# An antibody Fv against a PadR family transcriptional regulator from *Deinococcus*

## The surface the binder covers

The binder, an antibody Fv, covers a patch of helices and loops on a PadR family transcriptional regulator from an unclassified *Deinococcus*. The sequence used may be only one domain of that protein. PadR family members are bacterial DNA-binding proteins that control gene expression. Structures and outcomes alike were computed here, never measured, so every statement about binding is a prediction.

Target sequence: MRPTNNILKVLAILSRTPDANHYPLQLSKEAKVNIGTVYALLDRLEQGKYVSSALEDIDPKQAGRPQRRYYHISKEGRAYLNEHVGELRQMFSEVAYA

Starting design, heavy chain and then light chain: VH: EVKLQESGPGLVAPSQSLSITCTVSGFSLTSYAVNWVRQPPGKGLEWLGMIGSSGGTYYNSALKSRLSISKDNSKSQVFLKMNSLQTDDTARYYCARVIELLGEDSRSYWGQGTSVTVSS VL: DIELTQSPASLAVSLGQRATISCRASKSVVFSGLDVLFWYQQKPGQPPKLLIYLADFHASGVPDRFWGSGSGTDFTLNIHPVEEEDAATYYCQHFLNKRFTFGAGTKLEIK

Computed backbone of the complex, before any changes:
């Protein structure tokens, strides 16, 4: 999968707190990416196994809202992010590409 | 807290050399590159050069013959030397840390700059 | 060498309106699939402040009303709504081939 800025924005947020439940609206706000784009990206990332998802374990009546789908970065997603971030960081920190 | 501070001579005569020291704190020079940038009064930013975390140096090709950048990691200091100054080298000189891409803190960190006037 | 051409050199924008600033690279600024293009804000008497990195990533603490767009050679910085504190000079910058190059700057005034 070729990286795009929006993919890297979403994966970076997921990777900072890999054990937290991440929700599309929260990802949209933090990444500053349109919510429709976030839904499309998460679907593609899940199909590629870079993220996984599940529904909240809540009772919608008690919570006063519907169950939401949440996302976690997978091992494959972290490896993908580290590959591209590592190249960029090396270029930026060293200026010389080794 | 990340800080950078430049210290330079203020006034320099034409044909003389400029030496500026950038003292940093809150990060290691072995972890981040440092840039030098200047800005003539009322004009834009001009990149001068950089020293990488491993000590490699890179220079603006138009100025390379007159520039030398070095550092002392143990003193947290980066040094800029420029030879053969002319009046059009009058500028504010900044040092700046390279940002950490895609990290928790992606702020830029610049010193306040030091003013250098080249005049008889 | 990759040159950056900014336009306009200056603009005046009414409070609450949109400001659009362009930066064109003489060659592609793509590295590893990403546009290595940055936007800085500089207010009088202050050092530059990073707003946008890698074409459209926000630096920490930068408000949503700033955003970058574009790819390859053609990039824009947008400010909407424009506020009084946005009066500043804006620079694009690339870092590619071991060189940092700034555009000439665009001065934004609030009318």
């Amino acid at each position: 999968m070729r990286p795009t800025n929006n993919i890297l924005k979403v994966l970076a947020i997921l990777s900072r707190t890999p054990d937290a439940n991440h929700y599309p609206l929260q990802l949209s706000k933090e990444a500053k990416v349109n919510i429709g784009t976030v839904y499309a990206l998460l679907d593609r990332l899940e199909q590629g196994k870079y993220v996984s998802s599940a529904l909240e374990d809540i009772d919608p009546k008690q919570a006063g809202r519907p169950q939401r789908r949440y996302y976690h970065i997978s091992k494959e997603g972290r490896a993908y992010l580290n590959e591209h971030v590592g190249e960029l960081r090396q270029m930026f920190s060293e200026v010389a590409y080794a | 807290e990340v800080k950078l501070q430049e210290s330079g001579p203020g006034l320099v005569a034409p044909s003389q050399s400029l030496s500026i020291t950038c003292t940093v704190s809150g990060f290691s020079l072995t972890s981040y590159a440092v840039n030098w940038v200047r800005q003539p009064p009322g004009k834009g930013l001009e990149w001068l050069g950089m020293i990488g975390s491993s000590g490699g140096t890179y220079y603006n090709s138009a100025l390379k013959s007159r520039l030398s950048i070095s550092k002392d990691n143990s003193k947290s200091q980066v040094f800029l030397k420029m030879n053969s100054l002319q009046t059009d080298d009058t500028a504010r000189y900044y040092c700046a840390r390279v940002i950490e891409l895609l990290g928790e803190d992606s702020r830029s960190y610049w010193g306040q700059g030091t003013s250098v006037t080249v005049s008889s | 060498d990759i040159e950056l051409t900014q336009s306009p050199a200056s603009l005046a924008v009414s409070l609450g309106q949109r400001a659009t600033i362009s930066c064109r690279a003489s060659k592609s600024v793509v590295f590893s699939g990403l546009d290595v293009l940055f936007w800085y804000q500089q207010k009088p008497g202050q050092p530059p402040k990073l707003l946008i990195y890698l074409a459209d990533f926000h630096a920490s603490g930068v408000p949503d009303r700033f955003w970058g767009s574009g790819s390859g050679t053609d990039f824009t910085l947008n400010i909407h709504p424009v506020e009084e504190e946005d009066a500043a000079t804006y620079y694009c910058q690339h870092f590619l081939n071991k060189r940092f190059t700034f555009g000439a700057g665009t001065k934004l005034e609030i009318k």

Residues are numbered sequentially along each chain, not by an antibody scheme. The middle of the target patch is largely hydrophobic, with Leu8, Val85, Leu88, Met91 and Phe92. Charged and polar groups surround it: Asn5, Lys9, Arg16, Lys32, Glu87, Arg89 and Glu94. In the starting model, heavy-chain CDR-H3 leucines and light-chain CDR-L1 aromatics covered the middle, while light-chain Asp56 paired with target Lys9. Each trial below was compared with the best design so far, called the parent.

## Light-chain CDR-L3 and CDR-L1

Trial 1 changed light-chain lysine 98 to asparagine. This CDR-L3 residue had no lasting contact with the target. The change was predicted to be tolerated, with no clear gain or loss, and the parent was kept. Asn98 packed against target Val95 in the model, a small contact at the rim that apparently added little.

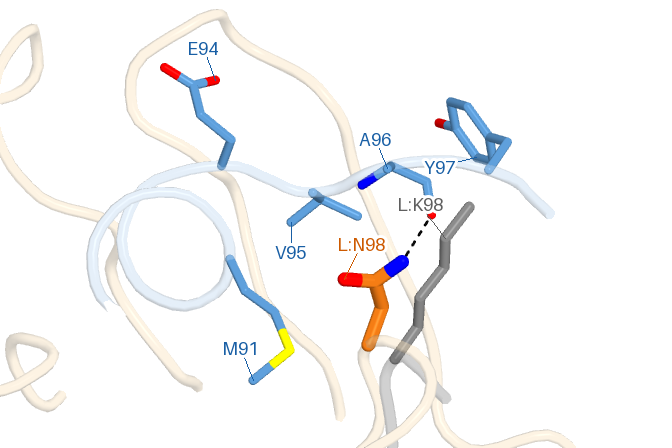
Light-chain lysine 98 to asparagine near target Glu94 and Val95, with the old side chain in gray, the new one in orange and target residues in blue. In every panel, a dashed line is a polar contact in that particular model; some don't hold up in repeat predictions, and the text doesn't count them.

Trial 2 made two changes in CDR-L1: light-chain phenylalanine 31 to asparagine and leucine 34 to glycine. Phe31 had packed on target Glu87, Leu88 and Met91, and Leu34 on Leu8 and Leu88. Predicted binding was weaker, and the parent stayed. Asn31 only grazed Arg2, Gly34 reached nothing, and neighboring Ser32 lost its hydrogen bond to Glu87. The likely reason is lost hydrophobic cover over Leu88 and its neighbors, though the pair cannot be split into separate effects.

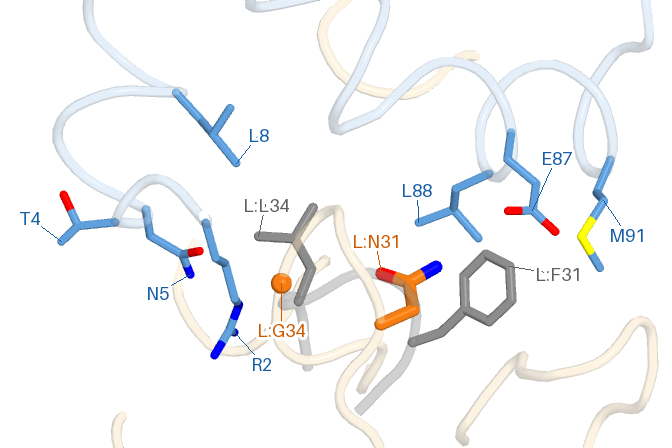
Light-chain phenylalanine 31 to asparagine and leucine 34 to glycine, beside target Leu8, Glu87, Leu88 and Met91.

## Heavy-chain CDR-H2

Trial 3 changed heavy-chain serine 53 to isoleucine. The serine had made only slight contact with target Ser93 and Glu94. The calculation scored the change level with the parent, which was not replaced. Ile53 packed on Ser93 and formed a backbone-to-backbone hydrogen bond with it, but these additions brought no clear predicted benefit by themselves.

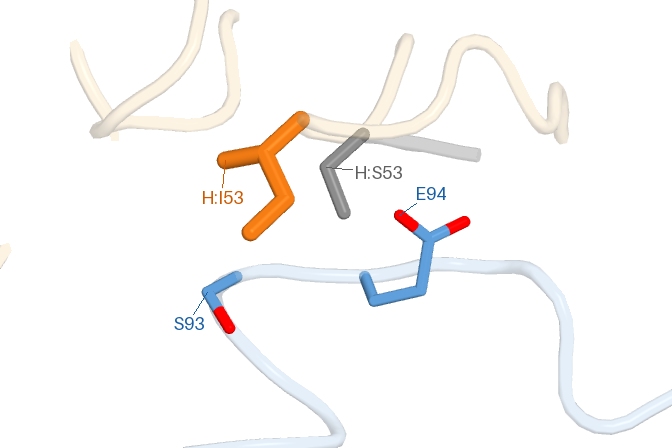
Heavy-chain serine 53 to isoleucine, facing target Ser93 and Glu94.

Trial 4 changed heavy-chain tyrosine 58 to alanine. The tyrosine had brushed target Glu94 and Val95 without settling on either. This too was predicted to be neutral, and the parent carried on unchanged. Ala58 touched Val95 lightly, while heavy-chain Ala33 and Ser53 gained contacts with Ser93. The large tyrosine ring was probably doing little here, so its removal cost little.

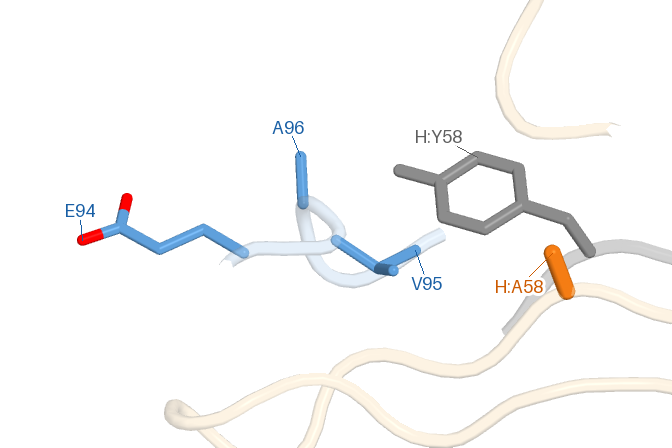
Heavy-chain tyrosine 58 to alanine, near target Glu94 and Val95.

## Light-chain CDR-L1 and CDR-L2

Trial 5 combined light-chain valine 36 to threonine with leucine 54 to histidine. Val36 had packed on target Met91 and Phe92. Leu54 had packed on Leu88, and its backbone had hydrogen-bonded to Asn5. The pair was strongly disfavored by the calculation, and the parent was retained. The new complex was modelled too uncertainly for its contacts to be read. Both changes put more polar side chains against hydrophobic residues, which may be the cause, but neither was tested alone.

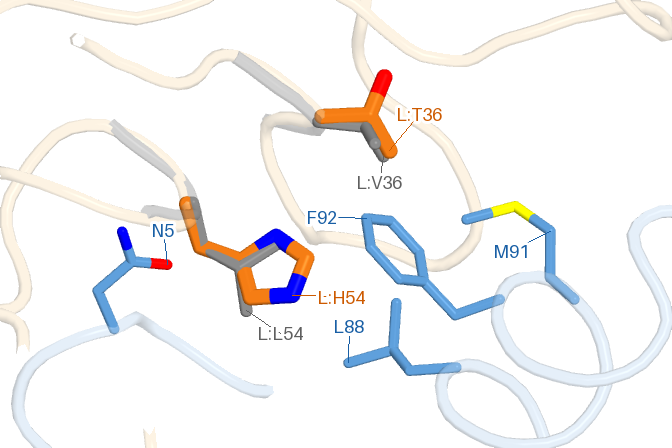
Light-chain leucine 54 to histidine and valine 36 to threonine, laid onto the earlier design's pose beside target Asn5, Leu88, Met91 and Phe92.

Trial 6 changed light-chain glycine 33 to histidine. The glycine, in CDR-L1, had no steady contact with the target. The design was predicted to bind better and became the new parent. His33 packed on target Arg2 and Pro3, and heavy-chain Ala33 now packed on Ser93, while the light-chain Val62 backbone lost its hydrogen bond to Lys32. A plausible reason is that the histidine ring covers a stretch of target that glycine, lacking a side chain, left open.

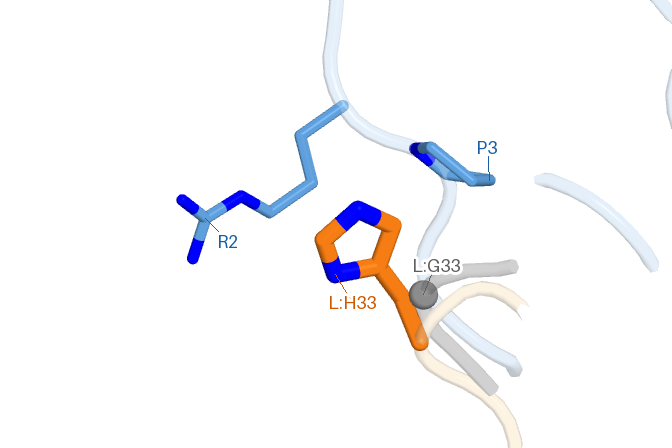
Light-chain glycine 33 to histidine, beside target Arg2 and Pro3.

Trial 7 paired heavy-chain serine 31 to phenylalanine with light-chain phenylalanine 57 to leucine. Ser31, in CDR-H1, had no steady target contact, whereas Phe57, in CDR-L2, had packed on Asn5 and Lys9. The predicted effect was strongly negative, so the parent remained in place. No reliable arrangement of the complex emerged, and the earlier contacts do not show why the drop was so large or which change caused it.

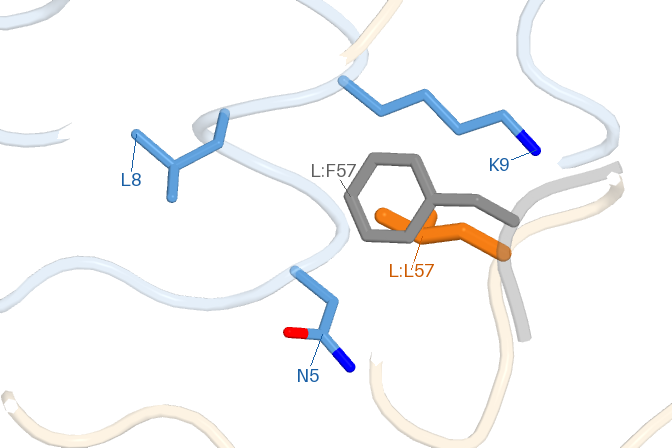
Light-chain phenylalanine 57 to leucine, near target Asn5, Leu8 and Lys9.

## CDR-H2 and CDR-L2 at the edges of the patch

Trial 8 brought together heavy-chain serine 53 to isoleucine and tyrosine 58 to alanine, now in the parent carrying light-chain His33. Both old residues had made only light contact, Ser53 with target Ser93 and Glu94, and Tyr58 with Glu94. Together the changes were predicted to be advantageous, and this design became the parent. Ile53 packed on Ser93 and Glu94 and shared a backbone-to-backbone hydrogen bond with Ser93; Ala58 just reached Val95. Perhaps the smaller alanine lets the isoleucine settle better. Since each change alone had been neutral in the earlier parent, the credit belongs to the combination.

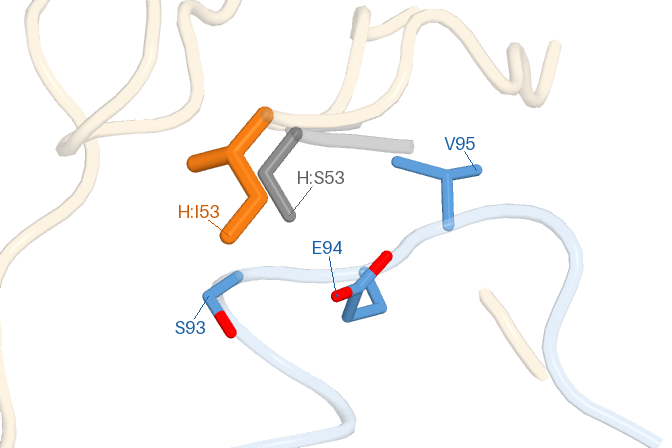
Heavy-chain serine 53 to isoleucine, with target Ser93, Glu94 and Val95.

Trial 9 changed light-chain aspartate 56 to threonine and phenylalanine 100 to tyrosine. Asp56 had made a salt bridge and a backbone hydrogen bond to target Lys9, and had also hydrogen-bonded to and packed on Asn5. Phe100 had no steady contact. Predicted binding was far weaker, and the parent stood. Thr56 kept only a hydrogen bond to Asn5, Tyr100 made slight contact with Phe92, and light-chain His58 no longer packed on Lys32. Losing the negative charge opposite Lys9 is a likely contributor, though the second change clouds the reading.

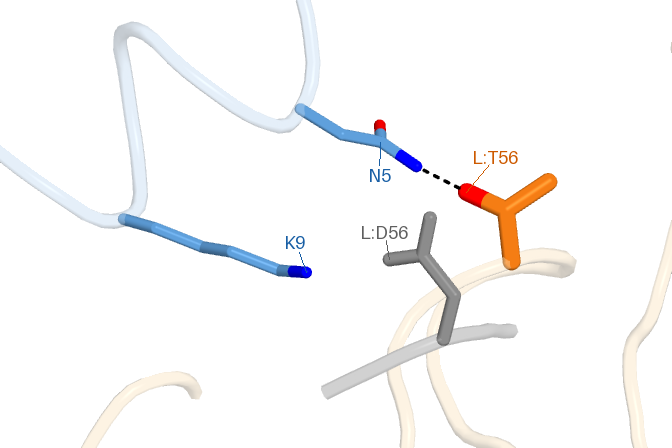
Light-chain aspartate 56 to threonine, facing target Asn5 and Lys9.

Trial 10 joined heavy-chain isoleucine 53 to arginine with light-chain aspartate 56 to asparagine. Ile53 had its packing on target Ser93 and Glu94 and its backbone bond to Ser93; Asp56 had the contacts with Asn5 and Lys9 just described. The calculation again came out heavily against the pair, leaving the parent as it was. Arg53 kept the isoleucine's contacts and added a salt bridge with Glu94, and the light-chain Val62 backbone regained its bond to Lys32. Asn56 still held Asn5 but lost both links to Lys9. As with threonine, the missing charge may matter, and the new salt bridge did not make up for the combined loss.

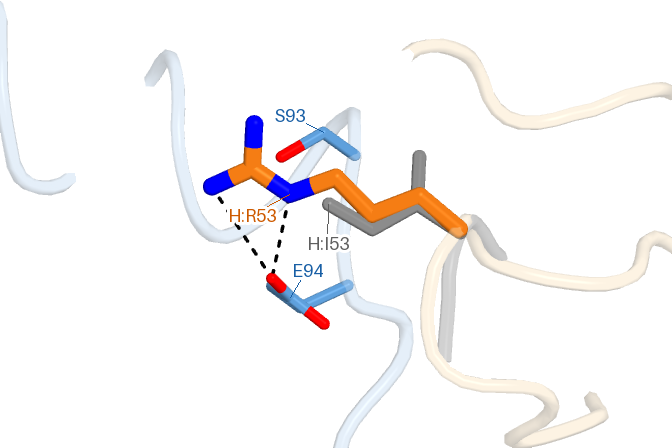
Heavy-chain isoleucine 53 to arginine, beside target Ser93 and Glu94.

Trial 11 changed heavy-chain threonine 57 to alanine. The threonine had only skimmed target Val95. The model showed no meaningful difference in predicted binding, and the parent was kept. Ala57 made the same light contact, which fits a position that contributes little.

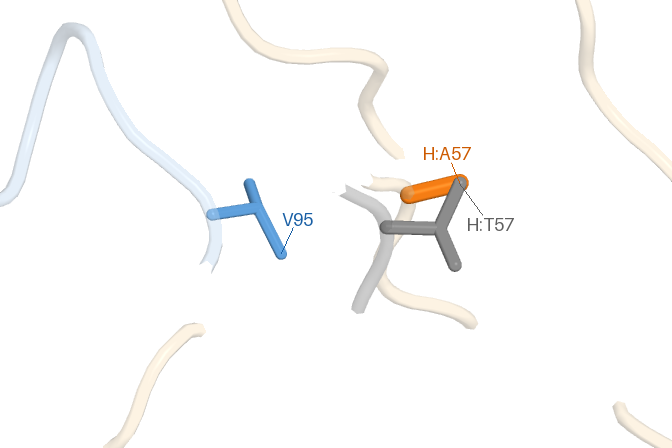
Heavy-chain threonine 57 to alanine, near target Val95.

## CDR-L1 and the CDR-H3 loop

Trial 12 changed light-chain histidine 33 to glutamine. In the current parent the histidine packed on target Pro3. The glutamine was predicted to bind worse, and the histidine stayed. Gln33 also packed on Pro3, so the listed contacts do not explain the loss; the missing aromatic ring is one possibility.

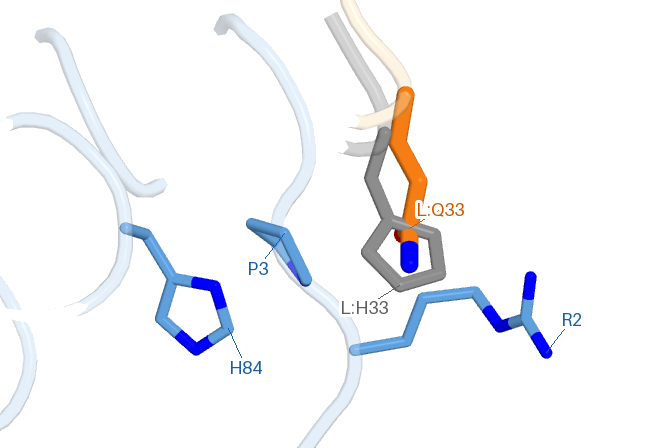
Light-chain histidine 33 to glutamine, with target Arg2, Pro3 and His84.

Trial 13 combined heavy-chain leucine 102 to valine with light-chain phenylalanine 38 to glutamate. Leu102, in CDR-H3, had packed on target Ala12 and Val85, with backbone hydrogen bonds to Arg16 and Arg89. Phe38 had packed on Phe92. The pair was predicted to be severely damaging, and the parent was not replaced. The predicted complex was too unsure to yield contacts. A charged glutamate is a poor match for Phe92, but the share due to valine is unknown.

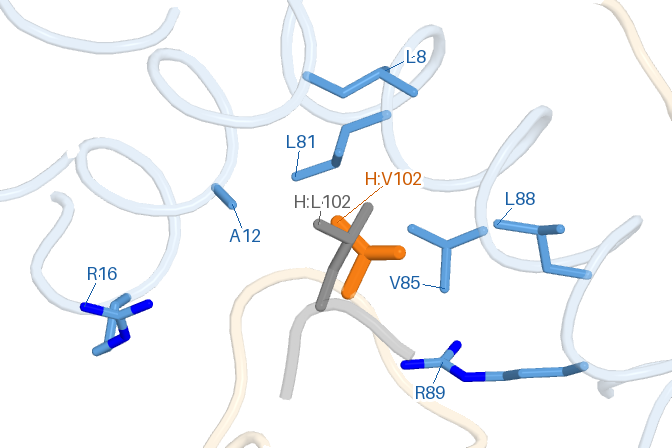
Heavy-chain leucine 102 to valine, near target Ala12, Arg16, Val85 and Arg89.

Trial 14 set heavy-chain leucine 102 to isoleucine alongside light-chain phenylalanine 31 to lysine. Leu102 had the contacts given above, and Phe31 packed on target Glu87, Leu88 and Met91. This combination was also strongly disfavored, and the parent held. Ile102 packed on Leu81 and Val85 without the backbone bonds to Arg16 and Arg89, and heavy-chain Leu101 lost its own backbone bond to Arg89. Lys31 packed on Leu88 alone, while light-chain Lys98 gained Val95. The lost hydrogen bonds and reduced hydrophobic cover could both contribute.

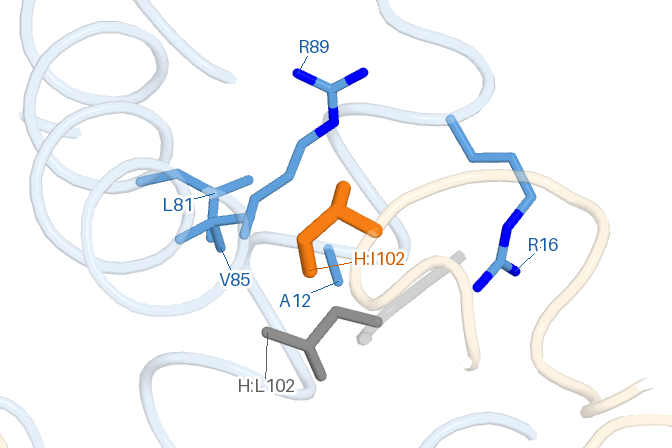
Heavy-chain leucine 102 to isoleucine, beside target Ala12, Arg16, Leu81, Val85 and Arg89.

Trial 15 changed heavy-chain leucine 101 to glutamate and light-chain phenylalanine 31 to isoleucine. Leu101 had packed on target Leu88 and Phe92, with a backbone hydrogen bond to Arg89; Phe31 had its usual three neighbors. Predicted binding fell sharply, and the parent was unchanged. Once more the pose was too doubtful to interpret. Placing a negative charge against Leu88 and Phe92 is a reasonable suspect, but the isoleucine was not tested separately.

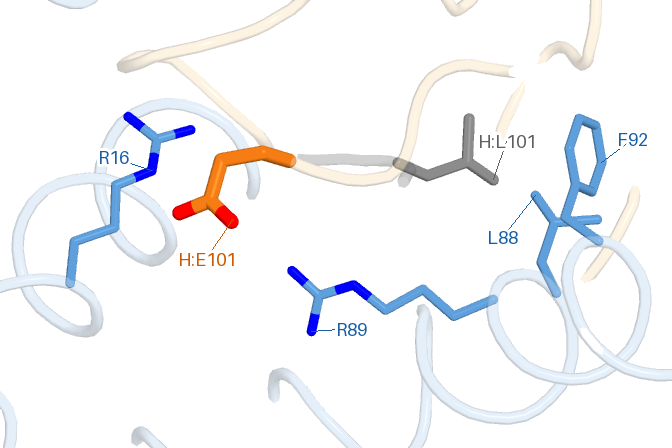
Heavy-chain leucine 101 to glutamate, laid onto the earlier design's pose near target Arg16, Leu88, Arg89 and Phe92.

Trial 16 changed heavy-chain glutamate 100 to arginine and light-chain serine 32 to lysine. Glu100 had no steady target contact, and Ser32 lightly touched target His84 and Glu87. The design was favored by the calculation and became the parent. Lys32 formed a salt bridge with Glu87, a natural pairing of opposite charges, while Arg100 still had no steady contact. The salt bridge is the likelier source of the gain, but the two changes were not separated.

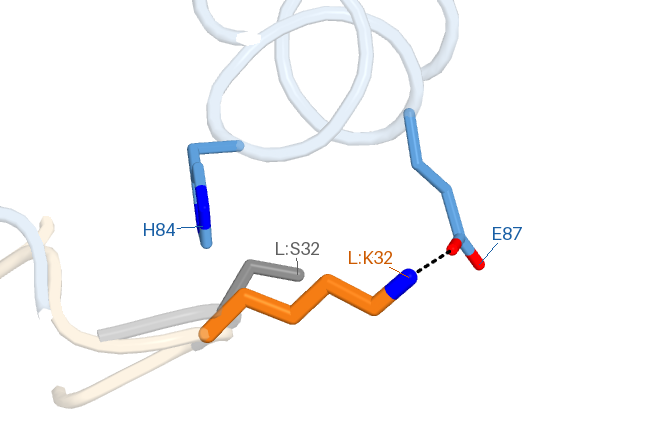
Light-chain serine 32 to lysine, facing target His84 and Glu87.

## The final interface

The design from trial 16 was the best overall, and its predicted binding was far stronger than that of the starting design. It carries heavy-chain Ile53, Ala58 and Arg100, and light-chain Lys32 and His33.

Final design, heavy chain and then light chain: VH: EVKLQESGPGLVAPSQSLSITCTVSGFSLTSYAVNWVRQPPGKGLEWLGMIGISGGTAYNSALKSRLSISKDNSKSQVFLKMNSLQTDDTARYYCARVIRLLGEDSRSYWGQGTSVTVSS VL: DIELTQSPASLAVSLGQRATISCRASKSVVFKHLDVLFWYQQKPGQPPKLLIYLADFHASGVPDRFWGSGSGTDFTLNIHPVEEEDAATYYCQHFLNKRFTFGAGTKLEIK

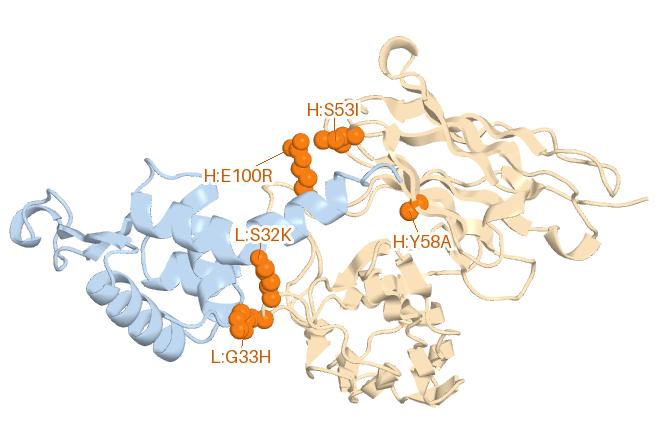
The whole final complex, with the target in pale blue, the binder in pale orange and the side chains that differ from the start as orange spheres.

## What this target wants from a binder

The predictions favor a hydrophobic center. Heavy-chain Leu101 and Leu102 and light-chain Phe31, Leu34, Val36 and Phe38 cover target Leu8, Val85, Leu88, Met91 and Phe92. Every trial that altered one of these was predicted to bind worse, whether the replacement was polar, charged or merely a different hydrophobic residue. All were paired changes, however, so no single position's weight is known. Light-chain Leu54 and Phe57 deserve similar caution.

Around that center, charge should match charge. An aspartate at light-chain position 56 faces Lys9, and both uncharged replacements accompanied large predicted losses. A lysine at light-chain position 32 suits Glu87, with some doubt because it arrived with Arg100.

At light-chain position 33, histidine was predicted to do better than either glycine or glutamine beside Pro3. In CDR-H2, isoleucine 53 with alanine 58 is favored as a pair near Ser93 and Glu94. Heavy-chain Thr57 and light-chain Lys98 tolerated the one substitution tried at each, so they look like freer places to vary. The changes to avoid first are polar or charged side chains over the hydrophobic center and loss of the negative charge opposite Lys9.